# Shaping a minibinder for an integrase-like protein

A tryptophan set in a strand, near a loop of histidine, proline and threonine, marks the site studied here on the integrase-like protein of Herbihabitans rhizosphaerae. All structures are computed, and every statement about binding rests on a prediction rather than a measurement.

Target sequence: MTDPVRTRLRTLHVGDRSFAWTAEIAHLPAPGRERCVRVRVWADKNGCRLDAGLLSTAGAGPWGSATDVSHPTPADIRLIVEHASRIGWPADRRGGVFTLTEENSAELRLEQFVVTDPR

Starting binder, 91 residues: DETIQEIQKQLAEILKRLVQNGNISEYFVKRVLSGDDPPKEIIEFFISVLYEILEQLEKEGNDPAIKKKKKEVKYYIEELEELEEELKKIQ

Folding the sequences together gives this model.
Amino acid sequence: MTDPVRTRLRTLHVGDRSFAWTAEIAHLPAPGRERCVRVRVWADKNGCRLDAGLLSTAGAGPWGSATDVSHPTPADIRLIVEHASRIGWPADRRGGVFTLTEENSAELRLEQFVVTDPR
Amino acid sequence: DETIQEIQKQLAEILKRLVQNGNISEYFVKRVLSGDDPPKEIIEFFISVLYEILEQLEKEGNDPAIKKKKKEVKYYIEELEELEEELKKIQ
Repeated sequence: MTDPVRTRLRTLHVGDRSFAWTAEIAHLPAPGRERCVRVRVWADKNGCRLDAGLLSTAGAGPWGSATDVSHPTPADIRLIVEHASRIGWPADRRGGVFTLTEENSAELRLEQFVVTDPR
Repeated sequence: DETIQEIQKQLAEILKRLVQNGNISEYFVKRVLSGDDPPKEIIEFFISVLYEILEQLEKEGNDPAIKKKKKEVKYYIEELEELEEELKKIQ
């Protein structure tokens, strides 16, 4: 719960497992393009959290009419979870954070995002 | 189940209106629906997206067109939340 007013916990099924996730849009101080999406995923409330920072690879759309570039979809999150699981995310371990980085996620193919290092 | 089918039909209608009003793109809706996620997860997702859109609109000022768009977005958030509550009653 990183934004007590606006961030909402969402549910996603990947295979037979259920995950909770959030996506928080943040703006970095950069000329013209600074949208960074902070994705957090849990299999269990007390388990190891998956963290991924995403940068949009598409141009900005107008707000209120097009949101493609600012919102990872459930399909995007499914790909992220599958990737993290394959590279060793210990989702059932109590506590801790597993962080996706540019190095460990270079193979991850998201339609309109790339994984960026924590900022 | 006919009740779940009715919820899916209402969800489709809400998303269609959101596209027609310019609140979200048809392409974005197609991307989200392509994953075959259950209605519960789709409803949760779109509620969250609309709240983010509303937050952005609140930063845009008090121009009459922006006020109208805020009311539209709030209206569809309410419809989706009602649909979410209906879904909870059958699950």

The binder's second helix brings Phe28 and Arg31 to the region around target Thr73. Its third helix runs past target Arg8 to His13 and sets Phe45 against Trp21. All substitutions are in the binder, and each mutant is built from and compared with the running best, initially the starting design.

## The rim and the two contact helices

As for asparagine 23 to isoleucine, isoleucine 47 to leucine and glutamate 60 to methionine, the binder ends up with weaker predicted binding. Ile23 only grazes target Trp63, which position 60 ceases to touch. Leu47 loses isoleucine's packing against target Arg8, suggesting that shape matters even between isomers.

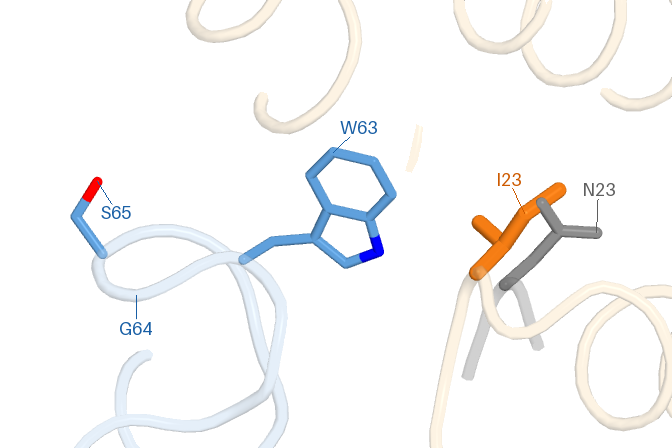
Asparagine 23 to isoleucine near target Trp63, with the old side chain gray, the new one orange and target residues blue. Dashes in these pictures mark polar contacts in a single prediction; the discussion ignores those that don't recur across predictions.

The mutant combining glutamine 20 to glutamate, asparagine 23 to isoleucine, phenylalanine 28 to tyrosine and tyrosine 51 to aspartate is predicted to be greatly weakened. Tyr28 hydrogen-bonds to target Gln112 but gives up His71 and Thr73. Although Asp51 forms a salt bridge with target Arg8, the binder shifts and its Phe45 leaves Trp21.

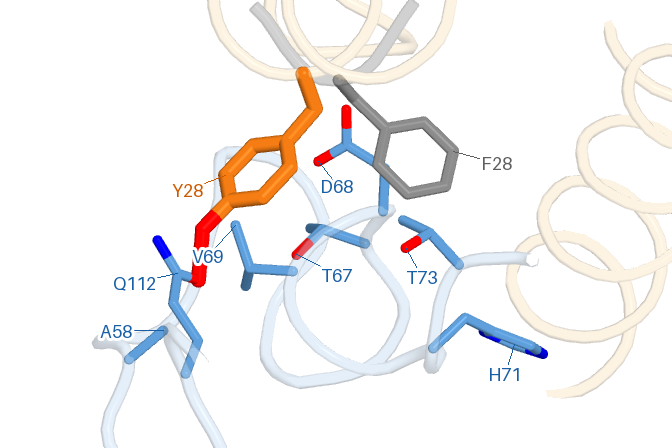
Phenylalanine 28 to tyrosine among target Asp68, His71, Thr73 and Gln112.

Tyrosine 27 to glutamine, glutamate 44 to aspartate, glutamine 56 to glutamate and glutamate 60 to arginine bring a probable severe impairment. Gln27 loses the hydrogen bond to target Glu111. The shorter Asp44 pairs with target Arg8 in place of bonding to Thr11, and the pose moves, with Arg60 reaching the backbone of target Trp63.

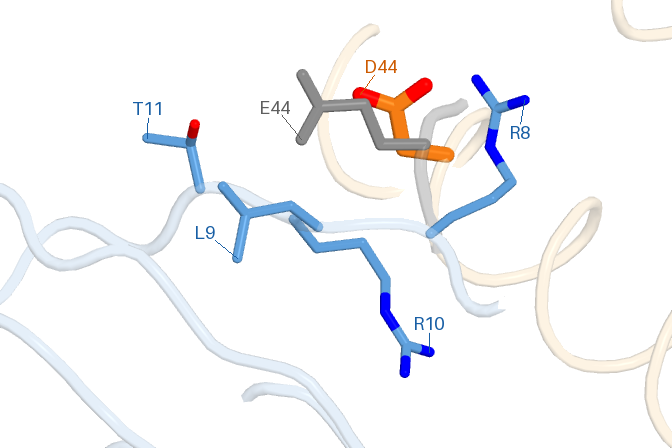
Glutamate 44 to aspartate beside target Arg8, Arg10 and Thr11.

With phenylalanine 28 to leucine, glutamate 41 to aspartate and glutamine 56 to glycine in place, the binder is expected to fall far short of the running best. Leu28 merely brushes target His71 and Thr73, where the ring lay against them. Asp41 keeps a hydrogen bond to target His13 but loses its backbone and Leu12. Glycine may also loosen the helix.

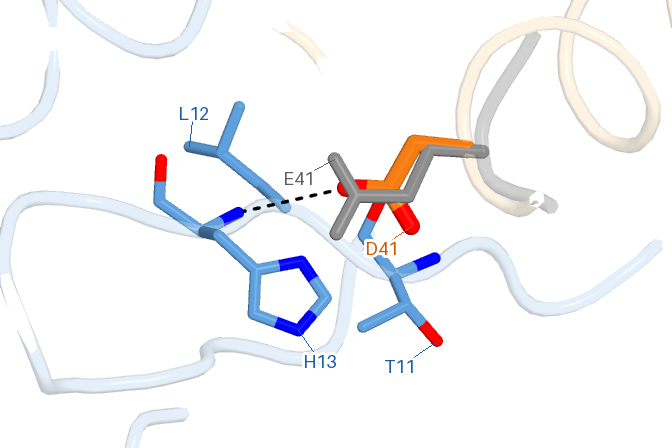
Glutamate 41 to aspartate with target Thr11, Leu12 and His13.

For the mutant with tyrosine 27 to glutamate, phenylalanine 45 to asparagine, tyrosine 51 to aspartate and glutamate 58 to tyrosine, computed binding strength shrinks. Asn45 hydrogen-bonds to target Arg10 and retains Pro74, but leaves Trp21, Pro72 and Thr73. A small amide probably cannot cover this largely nonpolar patch. Position 27 again loses target Glu111, while Asp51 again pairs with Arg8.

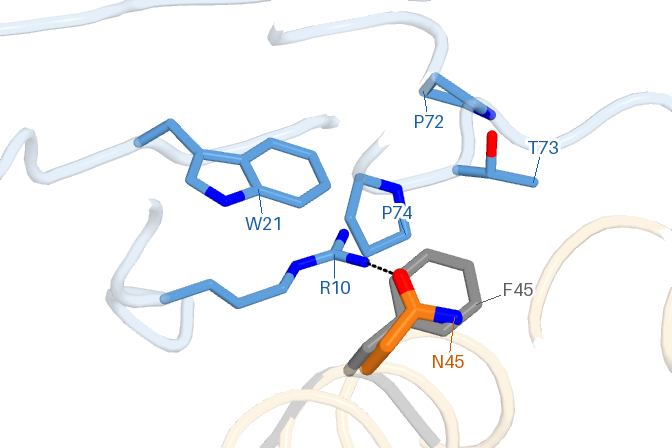
Phenylalanine 45 to asparagine near target Arg10, Trp21 and Pro74.

Isoleucine 24 to arginine, phenylalanine 28 to tyrosine and lysine 69 to arginine together underperform the running best by a wide predicted margin. No reliable pose emerges, so contacts cannot explain the result. Of the replaced residues, only Phe28 had steadily touched the target.

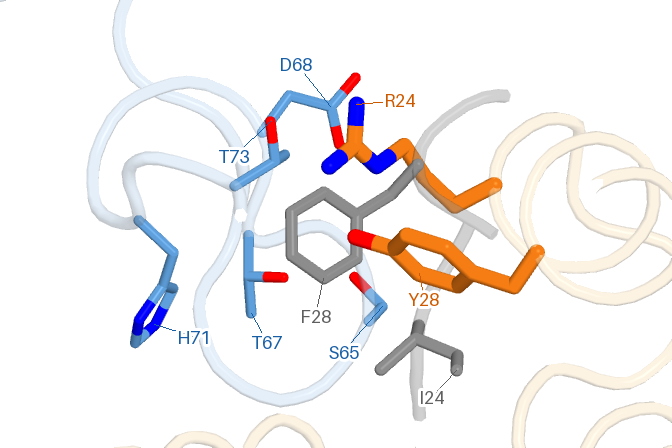
Isoleucine 24 to arginine and phenylalanine 28 to tyrosine, laid onto the earlier pose near target Asp68, His71 and Thr73.

As for arginine 31 to histidine, valine 32 to isoleucine, glutamate 41 to aspartate and glutamate 58 to glutamine, modelled binding ends up much worse. The binder's placement is uncertain. Arg31 had formed salt bridges with target Asp76 and Glu111, which a short, mostly neutral histidine is unlikely to reproduce.

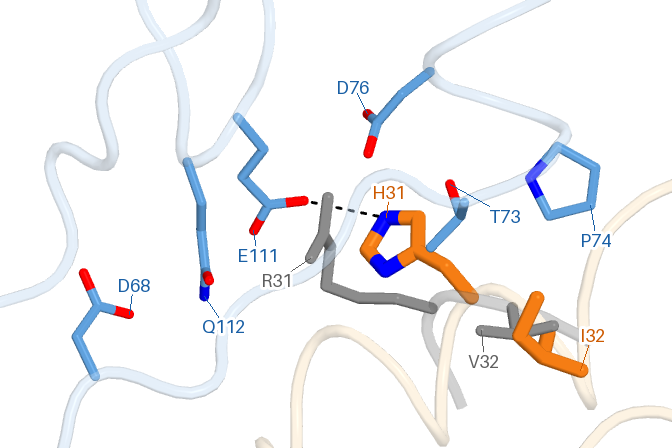
Arginine 31 to histidine and valine 32 to isoleucine near target Thr73, Asp76 and Glu111.

## The face along target Arg8 to His13

The mutant carrying glutamate 44 to tyrosine, valine 49 to leucine, tyrosine 51 to glutamine and glutamate 60 to valine is predicted to be sharply weakened. It finds no dependable pose. Larger side chains might crowd target Thr11 and His71, which Glu44 and Val49 respectively had contacted.

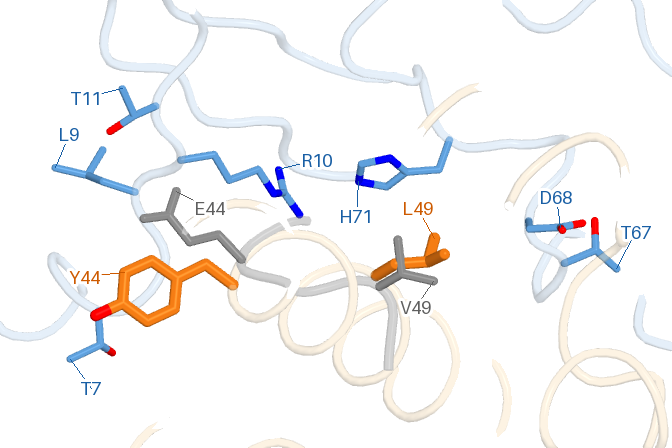
Glutamate 44 to tyrosine and valine 49 to leucine near target Thr11 and His71.

Aspartate 37 to serine, glutamate 41 to aspartate and glutamate 44 to threonine bring a probable improvement. Ser37 gives up a salt bridge with target Arg78, but the backbone of binder Gly35 now bonds to that arginine. Asp41 keeps glutamate's contacts and adds a hydrogen bond to target Thr11. Thr44 preserves the bonds to Thr11 while nestling against it and Arg10.

Two short side chains may suit this strand together, since Asp41 also appeared in weaker mutants that kept Glu44, but no substitution is isolated. This mutant becomes the running best.

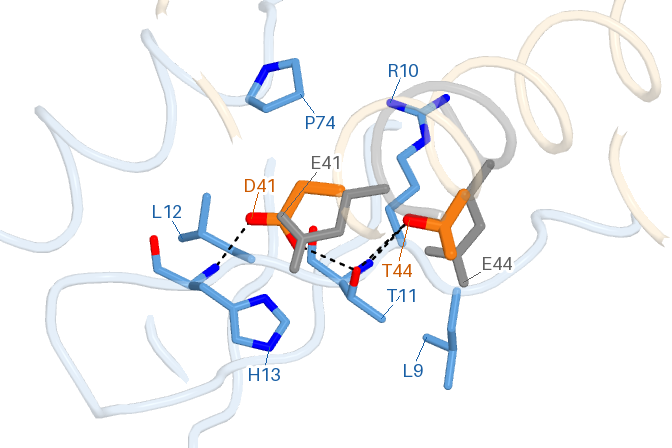
Glutamate 41 to aspartate and glutamate 44 to threonine along target Arg10 to His13.

With lysine 40 to glutamine, serine 48 to glycine, tyrosine 51 to aspartate and glutamine 56 to glutamate in place, the binder is predicted to outbind the running best. Gln40 keeps the backbone hydrogen bond to target Thr11, while Gly48 loses serine's bond to Arg10. Asp51 replaces packing with a salt bridge to target Arg8, and binder Phe45 gains contact with His71 and Pro72.

Shedding positive charge and adding negative charge plausibly suits this arginine-rich edge, although Asp51 did not rescue earlier mutants. All four substitutions are carried forward.

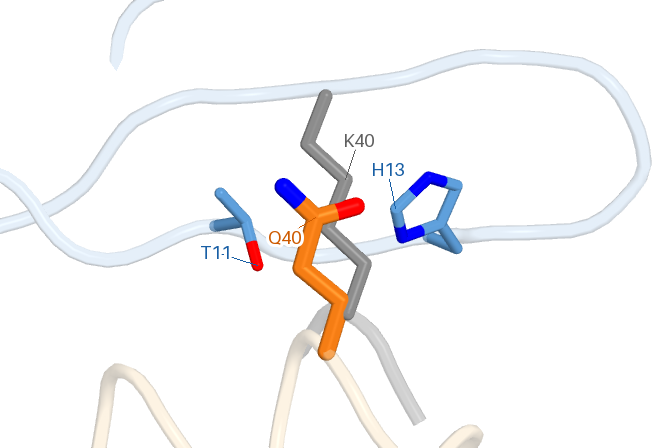
Lysine 40 to glutamine beside target Thr11 and His13.

For the mutant with glycine 22 to lysine, aspartate 41 to glutamate and glutamate 81 to aspartate, expected binding strength declines. The longer Glu41 reaches target Arg78 but abandons Thr11, and the backbone bonds from binder Gly35 and Gln40 disappear. Asp81 keeps the salt bridge to target Arg8, and Lys22 makes no lasting contact. This suggests, without proving, that aspartate fits better at 41 in this background.

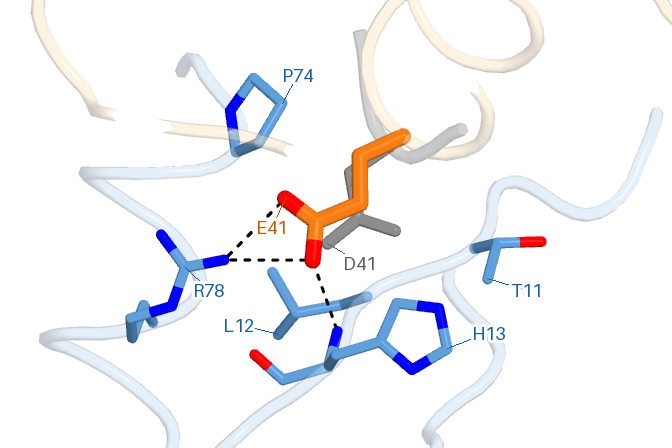
Aspartate 41 to glutamate near target Thr11, His13 and Arg78.

Glutamine 40 to asparagine, glutamate 52 to threonine, glutamate 56 to histidine and isoleucine 77 to proline leave the binder far behind the running best in the prediction. The pose is unresolved. Threonine cannot replace Glu52's salt bridge with target Arg10, and proline may disrupt the binder's fourth helix.

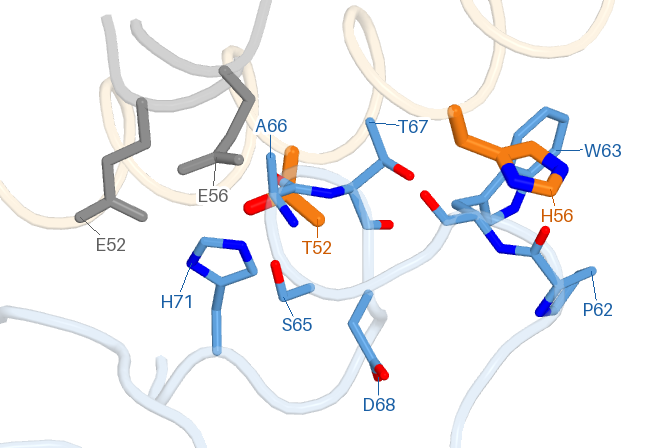
Glutamate 52 to threonine and glutamate 56 to histidine, laid onto the earlier pose near target Trp63, Thr67 and His71.

## Around the target's His71 loop

As for arginine 31 to methionine, valine 32 to aspartate, aspartate 41 to tyrosine and isoleucine 47 to phenylalanine, predicted binding ends up far worse. No trustworthy arrangement is found. Likely costs include losing the charge that met target Asp76, placing a charge against Thr73 and crowding the strand at His13.

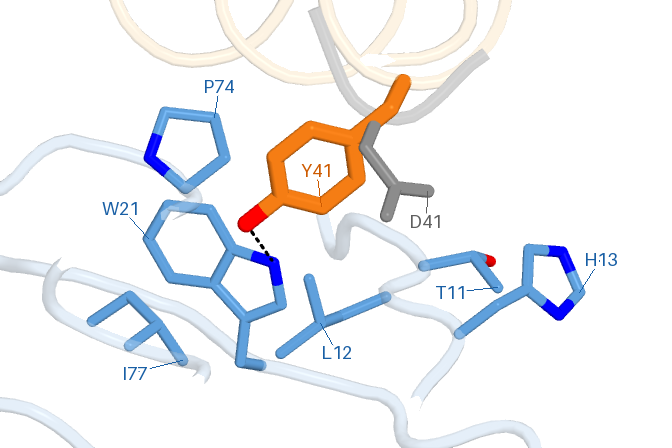
Aspartate 41 to tyrosine near target Thr11, Leu12 and His13.

The mutant combining phenylalanine 28 to valine, phenylalanine 45 to tyrosine and isoleucine 53 to valine is computed to be much weakened. Tyr45 keeps most of the ring's packing and bonds to the backbone of target Pro72, while Val53 still meets Thr67. Neither Val28 nor Tyr45 retains target His71, however, which may account for the loss.

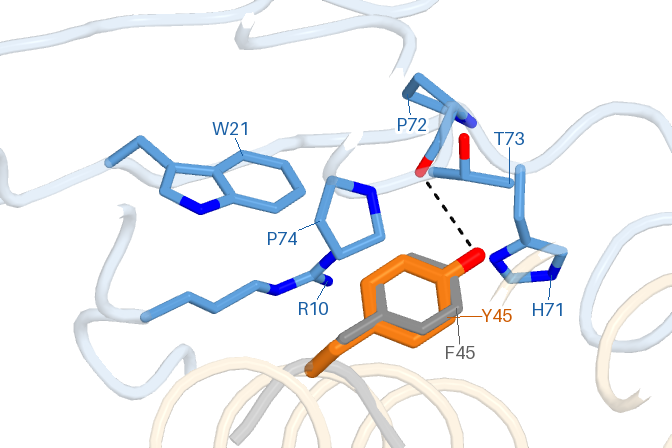
Phenylalanine 45 to tyrosine among target Trp21, His71, Pro72 and Pro74.

Arginine 31 to lysine, glutamine 40 to leucine, phenylalanine 45 to glutamine and glutamate 52 to leucine bring a probable large impairment. The model cannot place this binder with confidence. Lysine keeps the charge but offers fewer hydrogen-bonding options than arginine. The ring against target Trp21 and the acid paired with Arg10 also go, so the cause remains open.

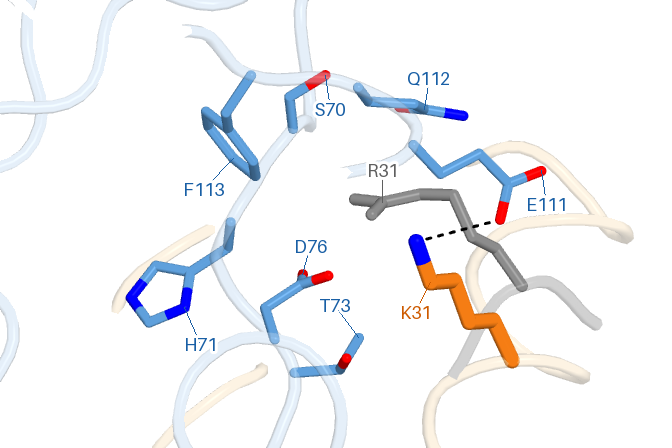
Arginine 31 to lysine near target His71, Asp76 and Gln112.

With arginine 31 to histidine, glutamine 40 to tryptophan, isoleucine 47 to phenylalanine and aspartate 51 to glutamate in place, the modelled binder underperforms the running best. His31 loses arginine's bonds to target His71, Asp76 and Gln112. Trp40 lies against target Thr11 and His13, but binder Asp41 and Thr44 each lose a bond to Thr11. At target Arg8, Phe47 loses contact and Glu51 touches without a salt bridge.

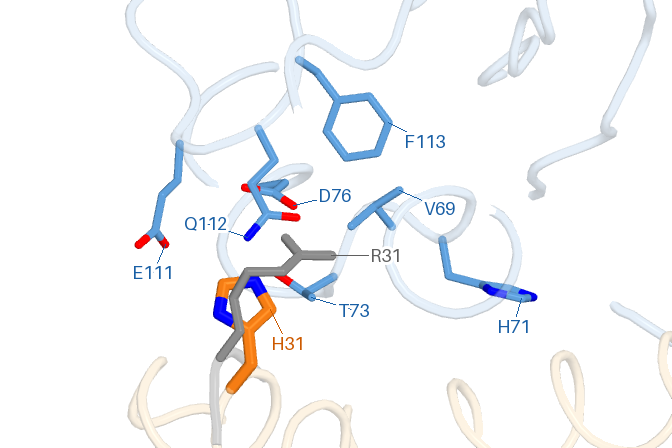
Arginine 31 to histidine near target Thr73, Asp76 and Gln112.

## What the target favors

The best design is the tenth mutant, carrying Ser37, Gln40, Asp41, Thr44, Gly48, Asp51 and Glu56. It has a confidently modelled interface and is predicted to bind far better than the start.

Final sequence: DETIQEIQKQLAEILKRLVQNGNISEYFVKRVLSGDSPPQDIITFFIGVLDEILEELEKEGNDPAIKKKKKEVKYYIEELEELEEELKKIQ

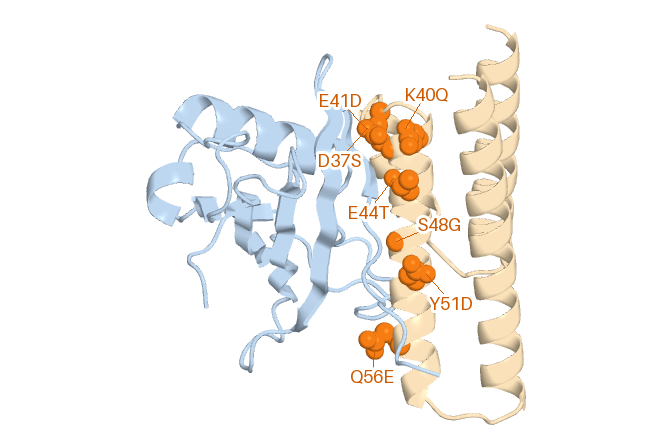
The final complex, with the target pale blue, the binder pale orange and side chains that differ from the start as orange spheres.

Because substitutions came in groups, preferences at single positions are inferences. The predictions favor phenylalanine at binder position 45, covering target Trp21 and His71 to Pro74, and another at 28 against His71. They favor arginine at 31 for target Asp76, Gln112 and the His71 backbone, with tyrosine at 27 bonding nearby.

Along target Arg10 to His13, they favor short polar side chains, Asp41 together with Thr44. Acids at binder positions 51, 52 and 81 complement target Arg8 and Arg10, with Ile47 also resting against Arg8.

The predictions argue against replacing either phenylalanine, even with tyrosine, against exchanging Arg31, and against bulky rings at 41, 44 or 47. A new salt bridge or hydrogen bond appears to be a poor trade when it costs the bonds to target Thr11 or the packing around His71.